The target is a pilus assembly protein from Microbacterium paludicola, possibly just one domain of it. The site spans a helix, the loop leading into it and a neighboring strand. All structures and effects on binding here are computed, not measured.

Target: MFFLVVLTILQAAVYLHGYNLAQAAAAVAVEETRLYDGGTGDGYAAASSTAAKSGGMLNNISVNVSRSATQVSATVTGDVPLLVPGMNLTVTGTASGPVERWVD

Starting antibody Fv: VH: QVQLVESGPALVKPTQTLTLTCSFSGFSLSTSGFAASWIRQPPGKALEWLALIFVHGVESYSSSLKTRLTISKDTSKSQVVLTMTNMDPVDTATYYCARRFNGGGGSDGAFKLWGRGTLVTVSS VL: QPVLTQPPSASGTPGQRVTISCSGSSSDFGKYDVSWYQQVPGTAPKLLIYGNDKRPSGVPDRFSGSKSATSASLAISGLQSEDEADYYCAAAPDGGSYYYVFGGGTKLTVL

In silico complex, binder last:
């Protein structure tokens, strides 16, 4: 009983850390892609680099970035370690923002 | 002024590993927005995209050849390197390196600057 | 994996306008960023059009591109004998894993 409670708390901490990493990567993708001269490839690369620096916390990372004339959105998914082997626990980070463009 | 030069030409035996180097001059591989790619063309056939590497070191590969390809860059030497394992006579082609031109305005980029190409022949 | 389909050949006479089409196998083709390349045999490809319809500096304005939800087109107006070459479309699909795909190429003959 006591070990299960401790493992659950540790698993929750691992999940939240992985979620925060996925959110950070999604935010980076939006910031790179929303720039006047930004493209979705630049956001994809920046988010992929950020997520990969997780020290092994995120595995099987997937990055999706899209840009319309007015909006940018990004989704980053990854698997976090389970304290019990044999299953993957997936976190999803999302971000969106307006395209940064004005005619002057 | 010279921008991109591929190593080679090369003669490779089947099953061997090909290593191609693209040397860049006139700018830094750390430049924001940098990306470089390898594209090949078998004699008399269409262009085939192989791989791309971004300034961050992020790599992308053709799905059909992903298990055989590795792309890397050495910023200090201004070089981008392609490695392709388990070569086969069907891999005989001219191999080009190219730099992605982002273009701005939300463009996902295109290949504006190309090397001369290098012939790689795979024969037994 | 998406496939870009081009006609294998096209032809025209000097001074005419010729259009080369490029269509994708994916229903998301409307989101793709299409570029066009000219290749004179024995030389490296030259970029003609990027971002569906934009010309880099140094490309004559008689080359133009357009894009719809289902296809992309390269138009060459005022056709000249030196335009005889192979033409390739390429796309970077929006979203997902970032990669490029080339079309099969179109051989343009100037009659």

H: and L: mark the antibody's heavy and light chains, each numbered sequentially. Unprefixed residues belong to the target. The starting design is the first lead.

## L:G96P

Problem: L:Gly96 in CDR-L3 grazes Tyr44, Val63 and Asn64. What does a rigid proline do here?

Solution: It is predicted to be neutral, so the current lead stays. Its backbone hydrogen-bonds to Ser62 and Val63, but with contacts also shifting elsewhere, there is no net gain.

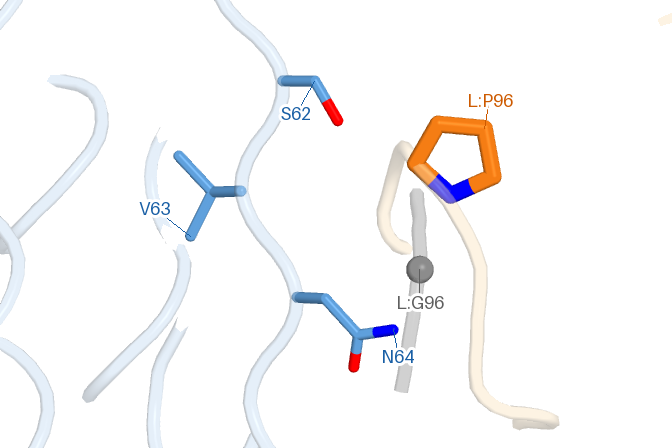
L:G96P beside Ser62, Val63 and Asn64, with the old side chain gray, the new one orange and target residues blue. Only one of the repeated predictions is pictured each time, with dashes for its possible hydrogen bonds; the text goes by what most predictions agree on, which may be fewer bonds.

## L:Y98L

Problem: L:Tyr98 in CDR-L3 rests against Gly41 and Tyr44. Can leucine replace it?

Solution: The substitution is predicted to be deleterious, and no reliable pose emerges. A flat ring probably covers this helix surface better than a branched chain.

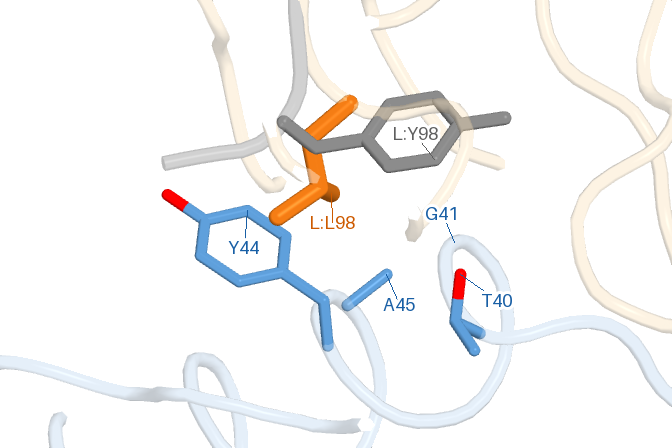
L:Y98L overlaid on the earlier pose, near Gly41 and Tyr44.

## H:S32R

Problem: H:Ser32 in CDR-H1 has no lasting target contact. How does arginine compare?

Solution: Predicted to be beneficial, this variant becomes the current lead. H:Arg32 forms salt bridges with Glu32 and Asp37, likely reaching acids too distant for serine. Meanwhile, L:Asp94 leaves Ser66 and hydrogen-bonds to Thr40.

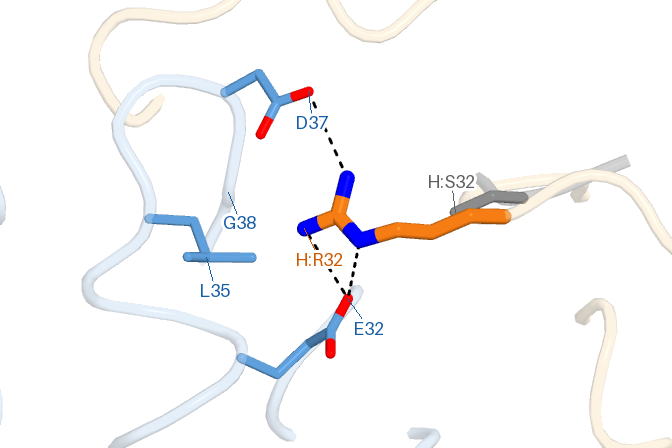
H:S32R with Glu32 and Asp37.

## H:R100I

Problem: H:Arg100 in CDR-H3 forms a salt bridge with Asp42. What follows from isoleucine?

Solution: A strongly deleterious effect is predicted, and the binding pose becomes uncertain. A hydrocarbon side chain presumably leaves Asp42 without its charge partner.

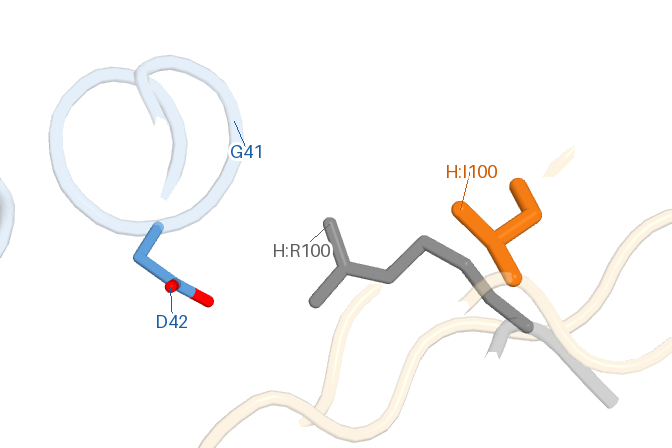
H:R100I near Gly41 and Asp42.

## H:G106D

Problem: H:Gly106 in CDR-H3 brushes Tyr36, Gly38, Gly39 and Arg67. How does aspartate fare?

Solution: It is predicted to be strongly deleterious, with no dependable pose. Despite the nearby Arg67, a carboxylate may be poorly accommodated beside the target loop's backbone carbonyls and acidic residues.

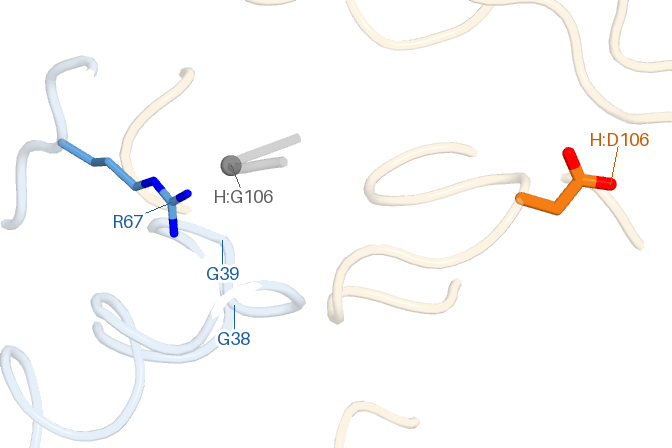
H:G106D overlaid on the earlier pose, near Gly38, Gly39 and Arg67.

## H:D108N

Problem: H:Asp108 in CDR-H3 hydrogen-bonds to Thr40 and to the backbones of Thr40 and Gly41. What happens without its charge?

Solution: The prediction is neutral, leaving the lead unchanged. Asparagine keeps these bonds, suggesting that shape and polarity matter more than charge.

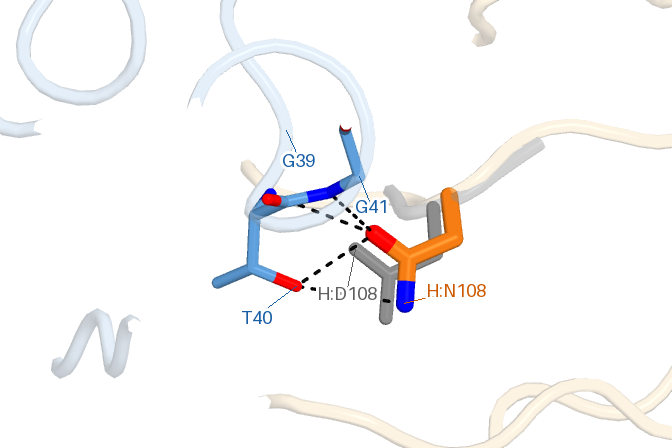
H:D108N with Thr40 and Gly41.

## H:F54V

Problem: H:Phe54 in CDR-H2 lies against Gly41 and Ala45. Is valine a suitable replacement?

Solution: This variant is predicted to be strongly deleterious and cannot be placed confidently. Those small target residues leave a shallow surface that valine is probably too short to cover.

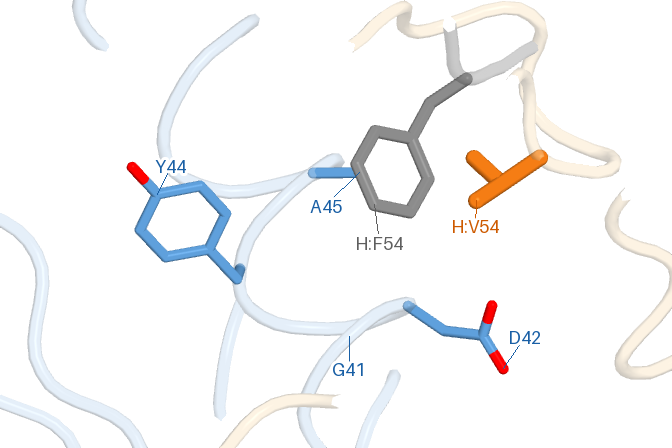
H:F54V near Gly41 and Ala45.

## L:D94A

Problem: L:Asp94 in CDR-L3 now hydrogen-bonds to Thr40. What does trimming it to alanine do?

Solution: The effect is predicted to be neutral, and the lead stands. Alanine makes no stable contact, and L:Gly95 loses its backbone bond with Val65, so both interactions appear dispensable.

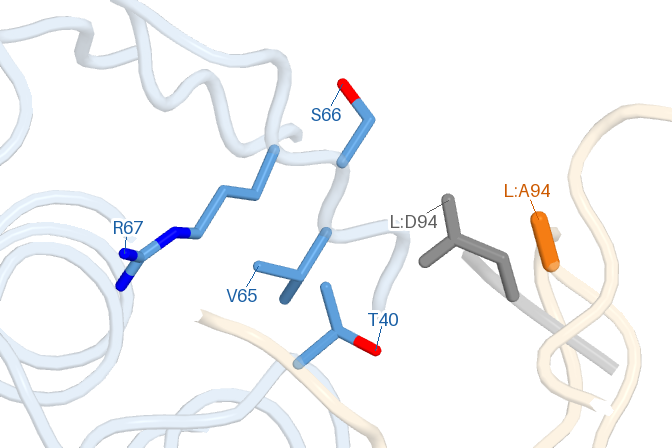
L:D94A near Thr40, Val65 and Ser66.

## H:G106T

Problem: H:Gly106 still lightly contacts Tyr36, Gly38, Gly39 and Arg67. What about threonine?

Solution: Threonine is predicted to be neutral and is not adopted. It rests on Ser68, the H:Gly105 backbone bonds to Arg67, and L:Asp94 releases Thr40. Since a side chain fits, aspartate's problem was more likely charge than size.

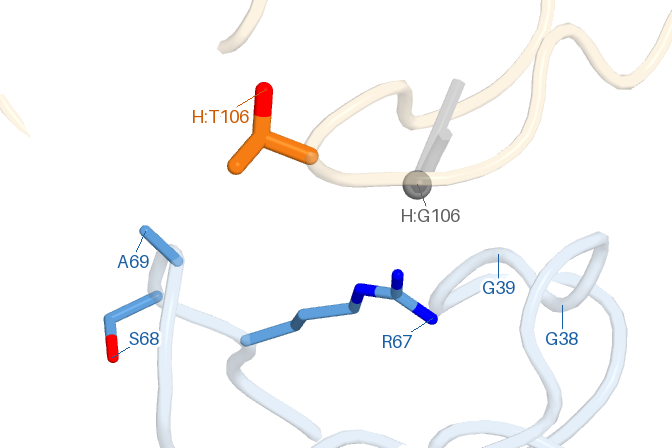
H:G106T with Arg67 and Ser68.

## H:V58G

Problem: H:Val58 in CDR-H2 sits against Ala45, Ser48 and Ser49. What if its side chain is removed?

Solution: Glycine is predicted to be strongly deleterious, leaving the pose unresolved. It probably opens a gap against the helix and may loosen the CDR.

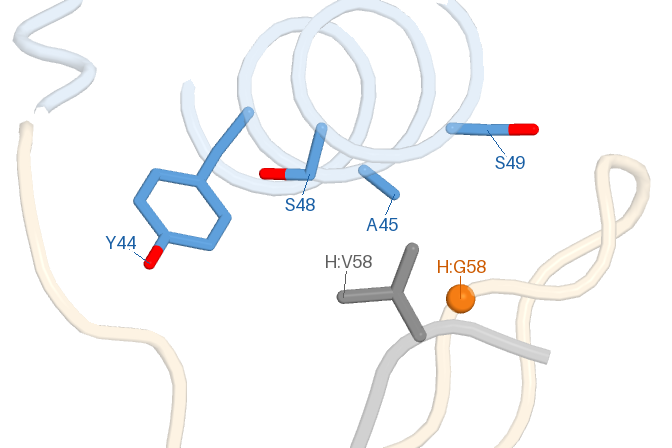
H:V58G near Ala45, Ser48 and Ser49.

## H:R32Y

Problem: H:Arg32 pairs with Glu32 and Asp37. How does tyrosine, also large and polar, perform?

Solution: The predicted effect is strongly deleterious, and no convincing pose is found. Together with the serine result, this suggests that the patch rewards a long, positive side chain rather than bulk alone.

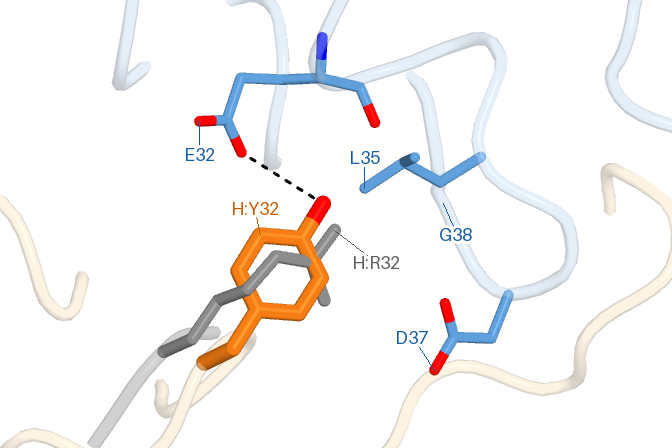
H:R32Y near Glu32 and Asp37.

## H:N102Y

Problem: H:Asn102 in CDR-H3 hydrogen-bonds to Asp42 and the Asp37 backbone. What does tyrosine do there?

Solution: It is predicted to be strongly deleterious, with the pose in doubt. The ring likely crowds the target loop and cannot reproduce the compact amide's bonds.

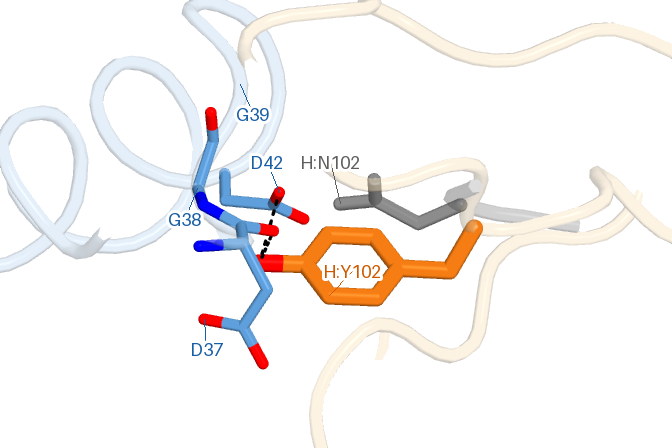
H:N102Y near Asp37 and Asp42.

## L:G96R

Problem: L:Gly96 only skims Tyr44, Val63 and Asn64. What is the effect of arginine?

Solution: Arginine is predicted to be neutral, so glycine remains. It leans on Asn64 without forming a salt bridge, and L:Asp94 loses its Thr40 bond. Tolerance of both proline and arginine suggests a permissive position.

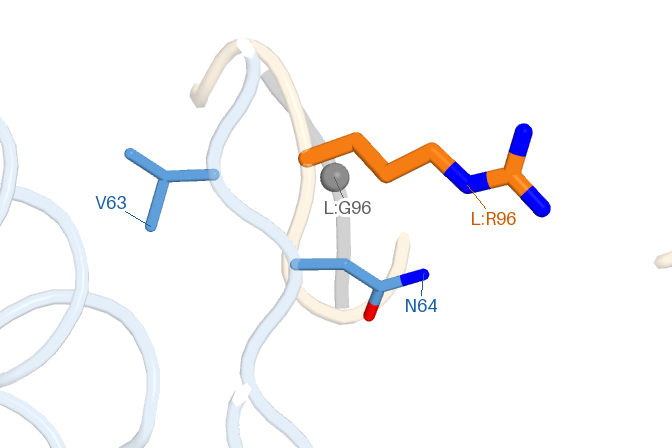
L:G96R with Val63 and Asn64.

## H:G104P

Problem: H:Gly104 in CDR-H3 makes glancing contact with Tyr36 and Asp37. How does proline affect this glycine-rich loop?

Solution: The substitution is predicted to be strongly beneficial and gives the new lead. Proline itself only grazes Asp37, but the H:Gly105 backbone now bonds to Arg67, and H:Ser107 makes backbone-to-backbone bonds with Gly38 and Thr40. Proline probably holds the loop in a shape suited to these bonds. That appears to outweigh H:Arg32 losing its Asp37 salt bridge and H:His56 leaving Ala46 and Ser49.

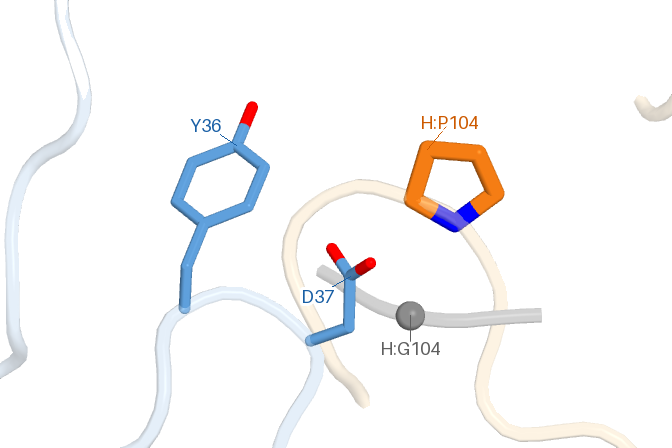
H:G104P near Tyr36 and Asp37.

## H:H56N

Problem: H:His56 in CDR-H2 now has only slight contact with Ala45. How does asparagine compare?

Solution: A beneficial effect is predicted, and the substitution is carried forward. H:Asn56 hydrogen-bonds to the Ala45 backbone, which its smaller amide may approach more easily than a ring can. Elsewhere, L:Asp94 gains a bond to the Val65 backbone, while L:Ser97 loses its packing against Tyr44.

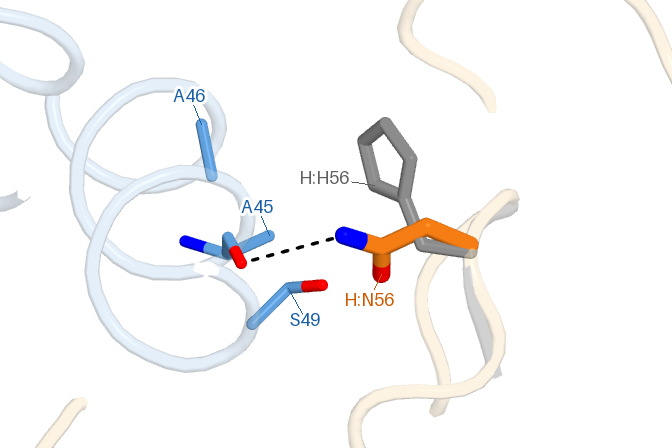
H:H56N with Ala45, Ala46 and Ser49.

## L:S97G

Problem: L:Ser97 in CDR-L3 brushes Tyr44 and Val63. What happens with glycine?

Solution: The variant is predicted to be strongly deleterious. The glycine lies near Thr40 and Gly41 instead, and L:Tyr98 gains contact with Thr40. L:Asp94 loses its contacts with Asn64 and Val65, and L:Gly96 its backbone bond with Val63. Added flexibility may let the loop slip off the strand.

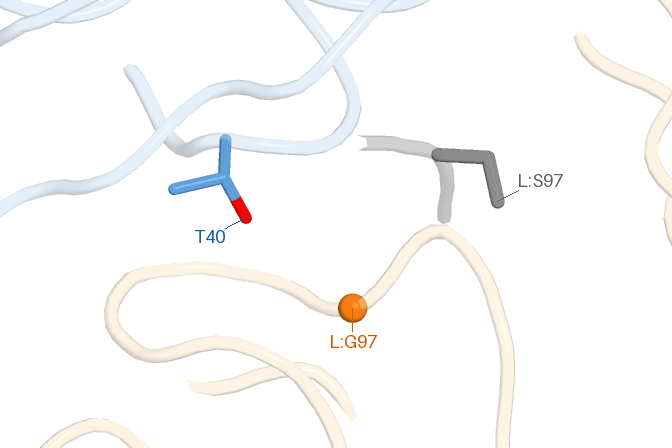
L:S97G near Thr40, with the old binder overlaid on the new pose.

## H:G33A

Problem: H:Gly33 in CDR-H1 sits at the edge of contact with Asp42. What does an added methyl group do?

Solution: Alanine is predicted to be neutral and is not kept. It too only grazes Asp42. H:Asn102 bonds to the Asp37 backbone and L:Ser97 meets Tyr44, but L:Asp94 loses its Val65 bond, so the changes may cancel.

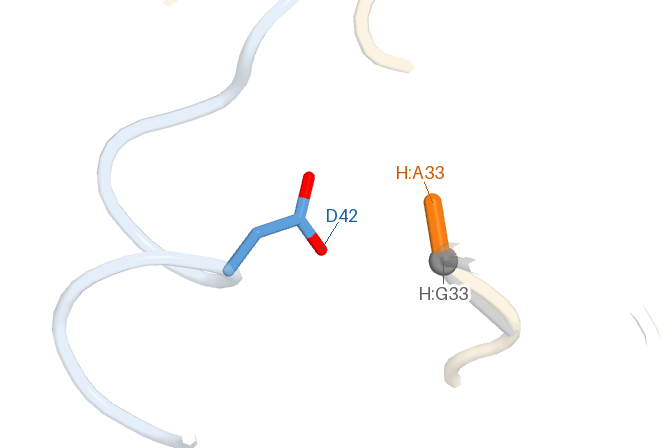
H:G33A near Asp42.

## What the target wants

The best design combines H:S32R, H:G104P and H:H56N. It has a confidently modelled interface and is predicted to bind far better than the start.

Final design: VH: QVQLVESGPALVKPTQTLTLTCSFSGFSLSTRGFAASWIRQPPGKALEWLALIFVNGVESYSSSLKTRLTISKDTSKSQVVLTMTNMDPVDTATYYCARRFNGPGGSDGAFKLWGRGTLVTVSS VL: QPVLTQPPSASGTPGQRVTISCSGSSSDFGKYDVSWYQQVPGTAPKLLIYGNDKRPSGVPDRFSGSKSATSASLAISGLQSEDEADYYCAAAPDGGSYYYVFGGGTKLTVL

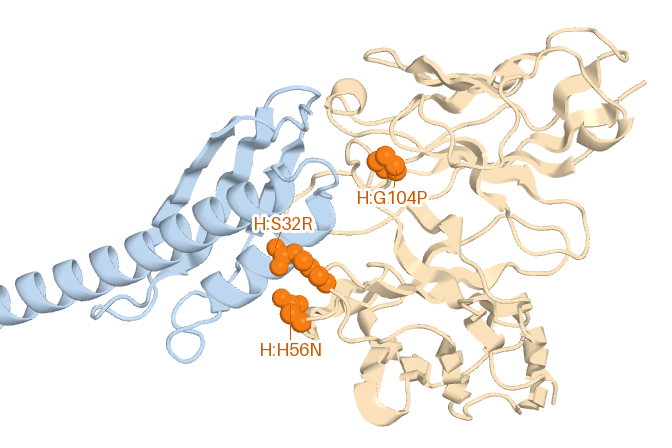
The final complex, with the target pale blue, the binder pale orange and side chains that differ from the start as orange spheres.

The predictions favor long, positive side chains facing the target's acids: H:Arg32 for Glu32 and H:Arg100 for Asp42, with the compact H:Asn102 also bonding to Asp42. Along the helix, they favor the rings of H:Phe54 and L:Tyr98 over Gly41 and Tyr44, H:Val58 against Ala45 and Ser48, and a small amide at H:56 for the Ala45 backbone. At H:108, either aspartate or asparagine serves Thr40.

Loop shape appears to matter too. Proline at H:104 supports backbone bonds from CDR-H3, and serine at L:97 seems to keep CDR-L3 against the strand, although neither makes much contact itself. L:94, L:96 and H:33 tolerate the substitutions tried.

The predictions argue against replacing either arginine with an uncharged residue, shrinking the side chains that cover the helix, or introducing a large ring at H:102, an acid at H:106 or glycine at L:97.